The target is an NADP oxidoreductase from Balneolaceae.

Target sequence: MPITQQTIAIIGDHGKMGSAIAKGIVGGNYRLLLFGEKSEHLNSLAETLYAEHPKAEIKVIDCAYECSWEADIIILDIPKAYEKKIAEKIHDVATQKIIVRIAGQFHEDSPNADDRLQSRLPHSKNVTVFKHKTKPRVIISGDDQEALQSISELLKTADFNVSITLKPLKTGTY

Starting minibinder: NRRYTDDAYREEGIKILQTASASSNPELRKLAAEVADVYRQLMKLEKKGERHKELEARYDELLREYREAVAAQ

The predicted pose of the binder on its target:
Amino acid sequence: MPITQQTIAIIGDHGKMGSAIAKGIVGGNYRLLLFGEKSEHLNSLAETLYAEHPKAEIKVIDCAYECSWEADIIILDIPKAYEKKIAEKIHDVATQKIIVRIAGQFHEDSPNADDRLQSRLPHSKNVTVFKHKTKPRVIISGDDQEALQSISELLKTADFNVSITLKPLKTGTY
Amino acid sequence: NRRYTDDAYREEGIKILQTASASSNPELRKLAAEVADVYRQLMKLEKKGERHKELEARYDELLREYREAVAAQ
């Protein structure tokens, strides 16, 4: 997909990670869609981003389904407890799209491998982003190499130091 | 004047992706996603008043291929 016109949806309450990604990519050649429960916060964030980048394309959308339909990349910055509800809402429009899950810290001894998002969105290209204590550093993982490359480039545009964790081709599958 | 930004065309693109998400055929899902992706790119170009003849032709061909694949199921 061309990077010059990609639409990026950020779904969640836009905590530190979601806001940092939005701020980092808003000056690039991206269309940015924001969805979350607190529309006043999202409108304030959008106003801040416009003030910094007057030519940016930013839209606050009040429907997760429409936000996800329009997007090429869907970033989920939501509590784990909400992942099932969001996955069910966007399932029909997530096929073959890149879905990014913002996870907690990466722990080699206890990896976040039990994440159920892939089974709930089986036809999407899922990438997990792990936070590092030292900002702005992230570790990413996923089974689709092109999706990993795309998300690595996106996060580097947002001024993150990106490390890709080598994964077995699959756990328990072909 | 307006083709890809028309609501009827948007609804068709969503329906194609919905139908594909329900399919157990991975090649059909891939093809439907390509149709929807090219459609969304054409919609973005049309919003900017731009034409891209090659991409329009690719969309028409992909849509034809998708419809044939659905009919063959």

All structures here, and all gains and losses in binding, are computed rather than measured.

The first round tries p.Ala33Val, and the prediction is much weaker binding. Ala33, on the binder's second helix, rests against target Gln96; with valine, the complex cannot be placed reliably. The branched side chain may be hard to accommodate in this background.

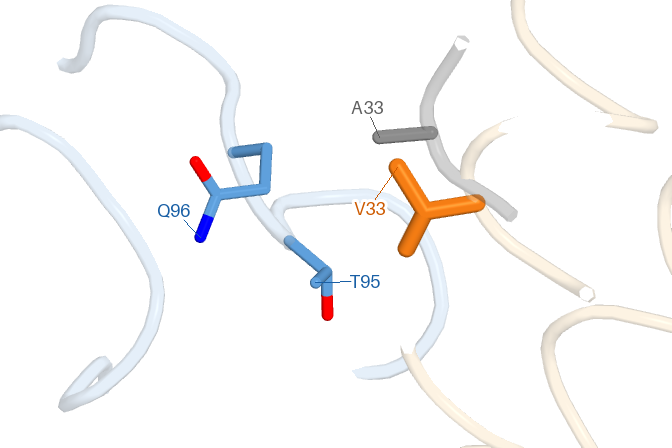
p.Ala33Val with target Thr95 and Gln96; in close-ups the old side chain is gray, the new one orange and the target's residues blue. In every panel, a dashed line is a polar contact in that particular model; the text counts only contacts that most of the models share.

After p.Gln18Ala, predicted affinity stands above that of the starting design. This first-helix position gives up a hydrogen bond to target Tyr65 but still touches target Asp92, whose backbone now hydrogen-bonds to binder Ser21. The shorter side chain may let the helix settle closer. This becomes the current lead.

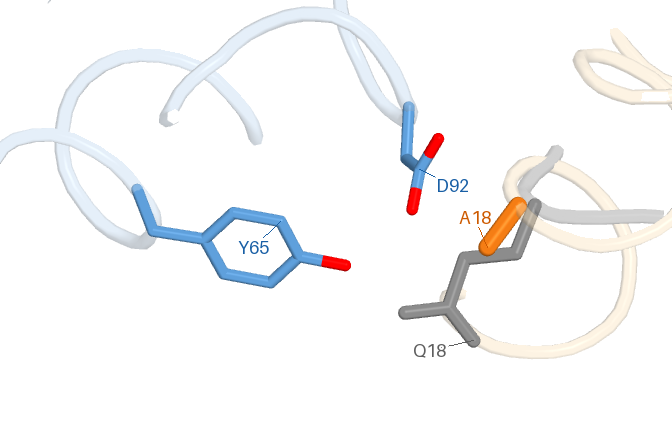
p.Gln18Ala with target Tyr65 and Asp92.

Should p.Ile14Met + p.Ala33Val + p.Lys47Glu be adopted, the target is expected to be held more tightly. On the first helix, Met14 adds target Glu66 to the Tyr65 and Trp69 contacts isoleucine made. On the second, Glu47 replaces a repulsion from target Arg31 with salt bridges to Arg31 and Lys59, although target Glu70 is close. Val33, damaging alone earlier, now lies against target Thr95 and Gln96, so context evidently matters. All three are kept, with the credit undivided.

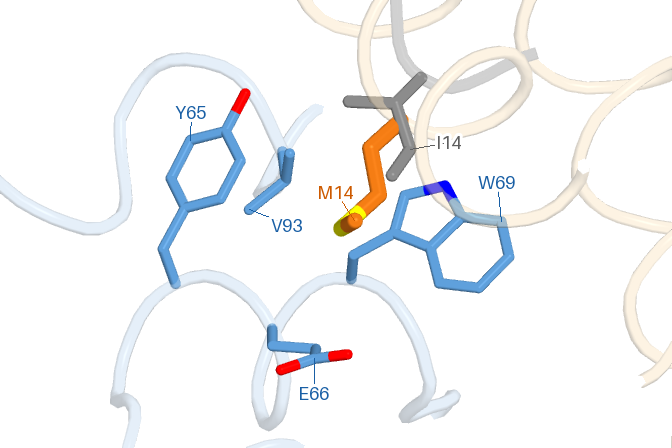
p.Ile14Met with target Tyr65, Glu66, Trp69 and Val93.

What p.Asp37Tyr produces in the model is weaker binding. It removes a second-helix charge sitting near target Asp72, but the ring only grazes that residue, Pro2 and Ile3. Meanwhile binder Leu17 loses target Trp69, and binder Arg40 loses its hydrogen bond to that tryptophan's backbone, which may outweigh the relief.

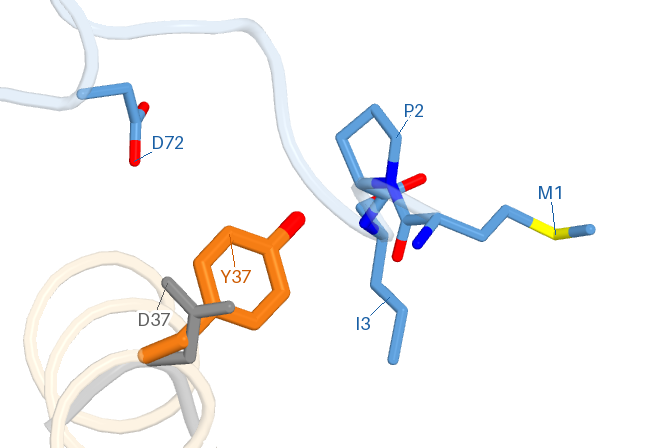
p.Asp37Tyr with target Met1, Pro2, Ile3 and Asp72.

With p.Leu17Phe + p.Ala36Ile + p.Arg40Glu, predicted binding is far poorer, and no dependable arrangement emerges. All three binder positions border target Trp69. Two gain bulk, while the third puts an acid near target Glu70 and Asp72, so crowding and repulsion are both plausible.

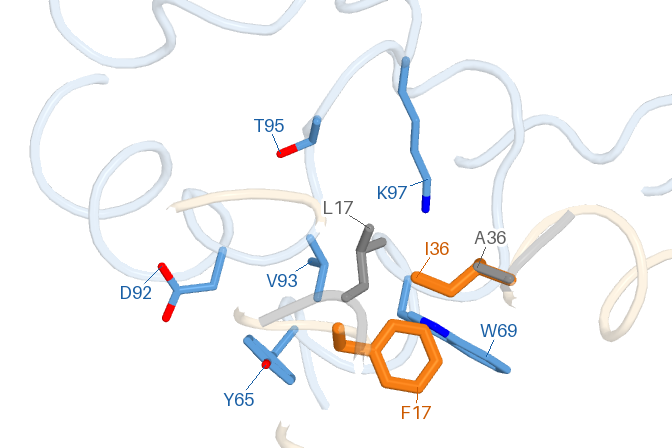
p.Leu17Phe and p.Ala36Ile laid onto the earlier design's pose, with target Tyr65, Trp69, Asp92, Val93, Thr95 and Lys97.

For p.Met14Ile + p.Arg29Met + p.His52Asp, the model reports a large drop in affinity. Isoleucine at 14 no longer reaches target Glu66, and loop residue 52 lets go of target Ile3, while Met29 preserves arginine's contact with target His123. Binder Leu17 also leaves target Trp69. Thinner packing in several places may add up.

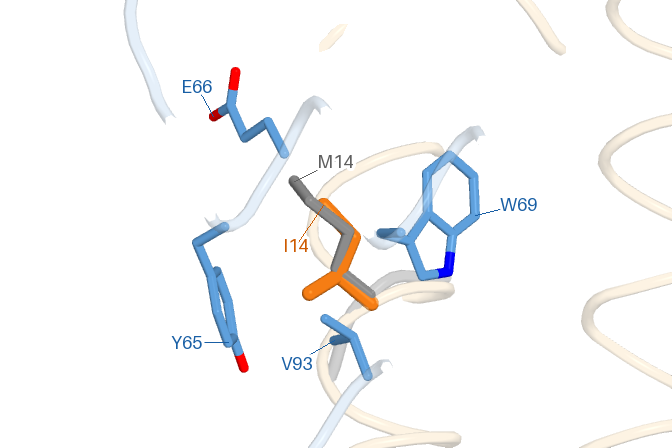
p.Met14Ile with target Tyr65, Glu66, Trp69 and Val93.

Affinity after p.Leu17Tyr + p.Val33Ser + p.Ala36Leu is computed to fall well below that of the current lead. Tyr17 keeps leucine's partners and adds target Lys97, but Ser33 loses target Thr95, and Leu36 still only brushes target Trp69. Binder Arg40 loses its backbone hydrogen bond there, suggesting that the extra bulk disturbs the fit.

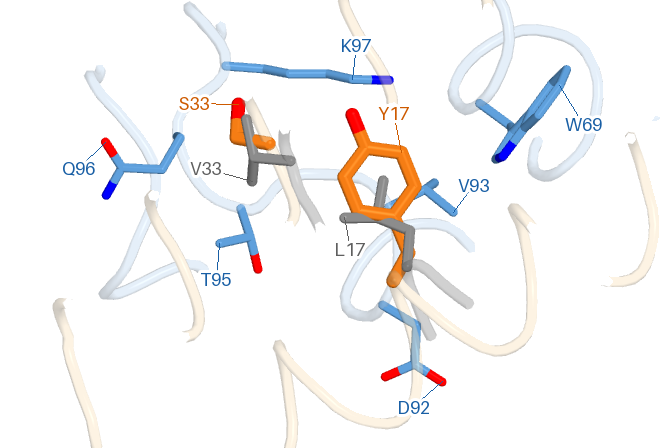
p.Leu17Tyr and p.Val33Ser with target Trp69, Asp92, Val93, Thr95, Gln96 and Lys97.

Should p.Arg10Asp + p.Leu17Phe + p.Asp37Asn + p.Arg40His be adopted, the predicted hold is far weaker. The binder moves elsewhere, with Phe17 against target Asp109 and Phe130, and His40 against target His107 and Glu108. Arg10, on the first helix, had paired with target Glu66 and Glu70; stripping both arginines probably spoils the match to that acidic patch.

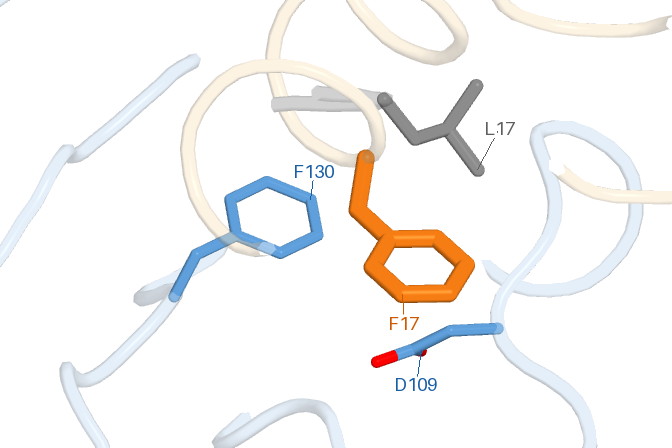
p.Leu17Phe with target Asp109 and Phe130, the old binder laid onto the new pose.

The combination p.Tyr4Phe + p.Leu17Met + p.Ser21Ala + p.Lys30Gln yields tighter modelled binding. Met17 retains target Trp69 and Val93, and Ala21 stays against target Asp92 without serine's hydrogen bond. On the second helix, Gln30 hydrogen-bonds to target Gln96, where lysine had no lasting partner; loop residue 4 stays off the interface. The new bond may help, though it is not tested alone. All four enter the current lead.

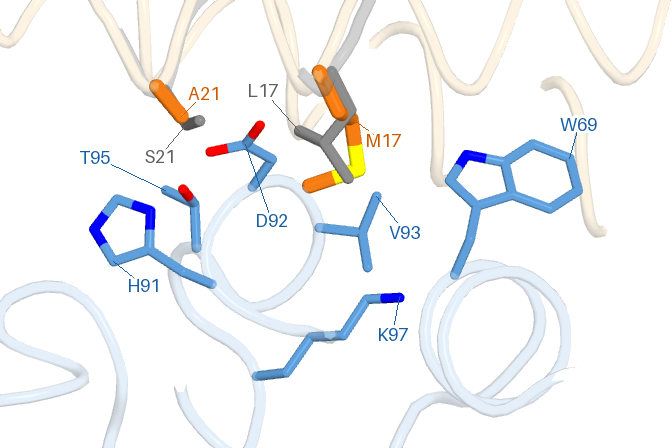
p.Leu17Met and p.Ser21Ala with target Trp69, His91, Asp92, Val93, Thr95 and Lys97.

If p.Arg10Ile + p.Met17Lys + p.His52Tyr is introduced, binding is expected to be much poorer. The model finds no convincing placement. Isoleucine cannot maintain the salt bridge to target Glu70, lysine brings charge to the nonpolar contact with target Trp69 and Val93, and tyrosine enlarges the residue beside target Ile3. Any could contribute.

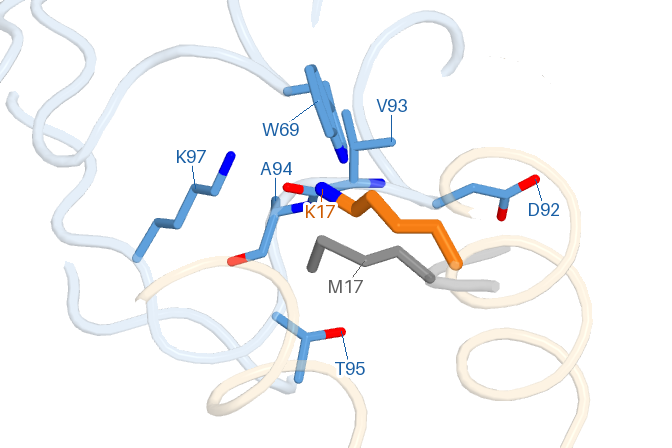
p.Met17Lys laid onto the earlier design's pose, with target Trp69, Asp92, Val93, Ala94, Thr95 and Lys97.

With p.Lys44Glu + p.His52Met + p.Leu55Ile, predicted affinity weakens sharply. On the second helix, Glu44 gains a salt bridge to target Arg31 and a hydrogen bond to Thr7, but loses lysine's bond to the Gln5 backbone. Met52 and third-helix Ile55 both abandon target Ile3. A looser grip on the target's N-terminal segment may be the cost.

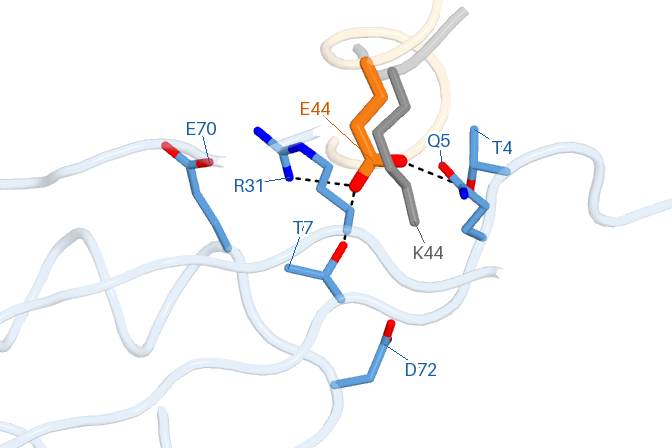
p.Lys44Glu with target Thr4, Gln5, Thr7, Arg31, Glu70 and Asp72.

After p.Arg10Tyr + p.Gln30His + p.Arg40Tyr, computed affinity sits far beneath the current lead's. The binder relocates again: Tyr10 meets target Phe106, His132 and Lys133, Tyr40 meets target His107, and His30 has no regular partner. Losing both arginines again suggests that their charges help select the original site.

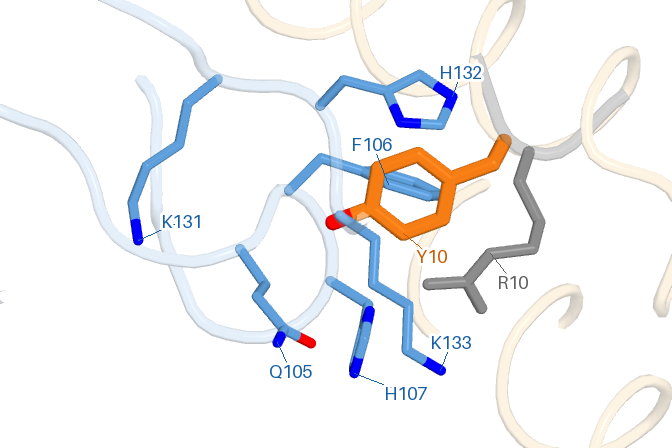
p.Arg10Tyr with target Gln105, Phe106, His107, Lys131, His132 and Lys133, the old binder laid onto the new pose.

Should p.Arg29Ala + p.Val33Met + p.Lys48Arg + p.Leu55Met be adopted, the target is predicted to be held much more weakly. On the second helix, Arg48 keeps lysine's salt bridge to target Glu57 and adds a hydrogen bond to Gln5. Met55 trades target Ile3 for Pro2. However, Ala29 loses target His123, and both Met33 and Gln30 lose target Gln96, probably loosening that end of the helix.

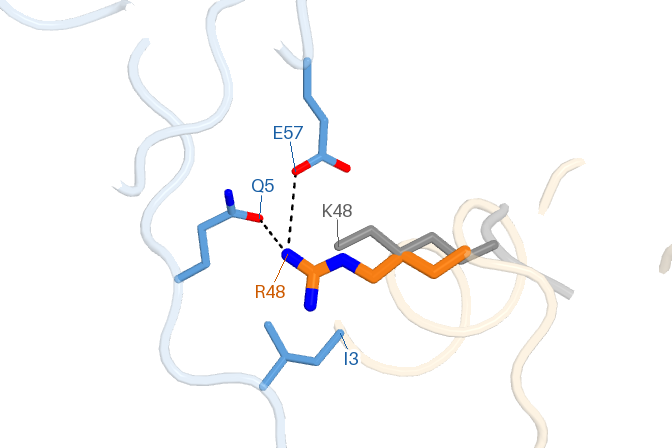
p.Lys48Arg with target Ile3, Gln5 and Glu57.

From p.Val33Leu + p.Arg40Ile + p.Lys48Asn comes far weaker predicted binding, with no trustworthy docking. Isoleucine cannot supply arginine's hydrogen bond to the target Trp69 backbone, asparagine cannot form the salt bridge to target Glu57, and leucine may crowd target Thr95 and Gln96.

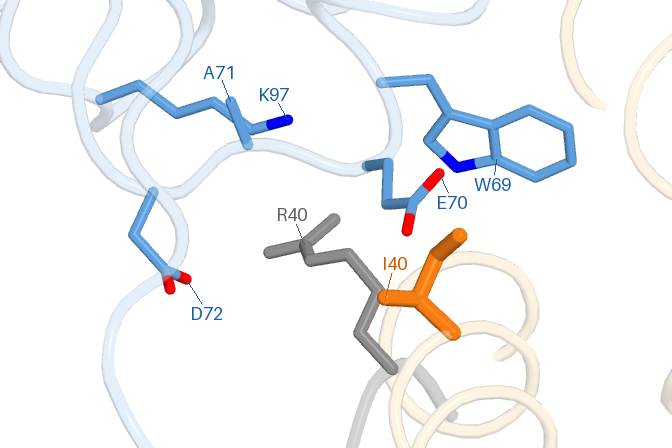
p.Arg40Ile with target Trp69, Glu70, Ala71, Asp72 and Lys97.

If p.Gln30Tyr + p.Lys44Arg + p.Glu47Asp is made, the model expects much poorer binding, and the binder's position becomes uncertain. Charges are preserved, so geometry is the likelier cause. Aspartate may fall short of target Arg31 and Lys59, arginine may fit badly by target Thr4, and tyrosine may forfeit the bond to target Gln96.

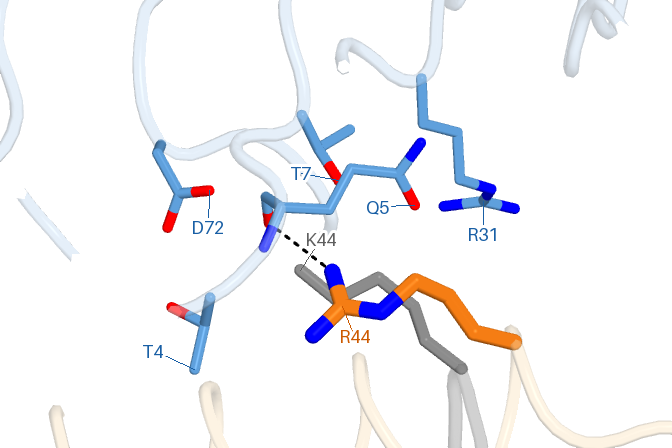
p.Lys44Arg with target Thr4, Gln5, Thr7, Arg31 and Asp72.

For p.Arg10Lys + p.Ala36Asp + p.Asp37Tyr, the prediction is improved affinity. Lys10 exchanges the salt bridge to target Glu70 for packing against Trp69, and Asp36 hydrogen-bonds to that tryptophan, which alanine scarcely reached. Binder Arg40 gains a salt bridge to target Asp72, although Met17 leaves Trp69. Tyr37, unfavorable alone earlier, remains peripheral; moving the acid from 37 to 36 may be what helps. All three are kept.

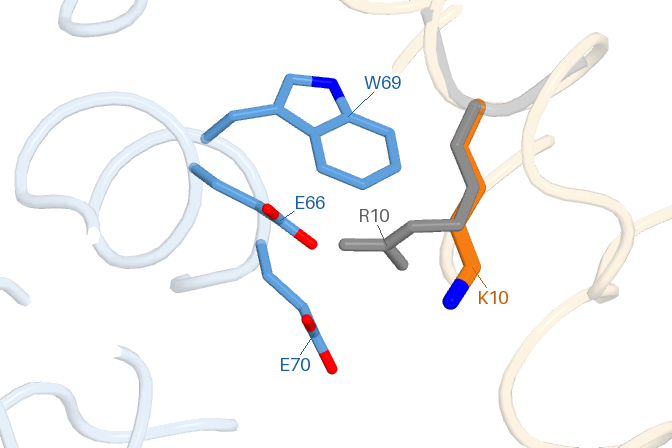
p.Arg10Lys with target Glu66, Trp69 and Glu70.

This is the best design overall, predicted to bind far better than the start, with a confidently modelled interface.

Final minibinder: NRRFTDDAYKEEGMKIMATAAASSNPELRQLAVEVDYVYRQLMKLEEKGERHKELEARYDELLREYREAVAAQ

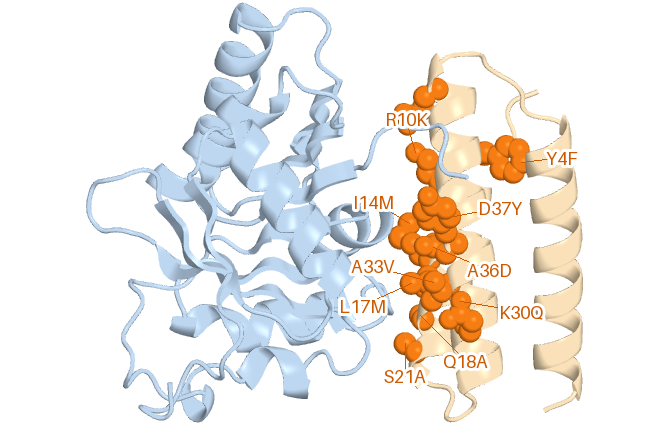
The final complex, target pale blue and binder pale orange, with side chains that differ from the start as orange spheres.

The predictions favor a binder that surrounds target Trp69, with Lys10, Met14, Tyr39 and Met43 packing against it and Asp36 hydrogen-bonding to it. Binder Arg40 appears central, engaging that tryptophan's backbone and target Asp72; every variant replacing it loses the site or any reliable placement, though always alongside other mutations.

Along the target's Asp92 to Gln96 loop, the models prefer alanines at binder positions 18 and 21, a flexible nonpolar residue at 17, valine at 33 in a suitable background, and a hydrogen-bonding Gln30, with Arg29 reaching target His123 nearby. Toward the other end, they favor binder Glu47 facing target Arg31 and Lys59, a positive residue at 48 facing target Glu57, and Lys44 and His52 holding the target's N-terminal segment.

Combinations that remove the positive charge at binder position 10 or 40, put an aromatic ring or a charge at 17, or add hydrophobic bulk at 36 all fare badly in the models. These preferences come mostly from grouped mutations, and positions 33 and 37 show that the same substitution can appear in both a predicted loss and a predicted gain.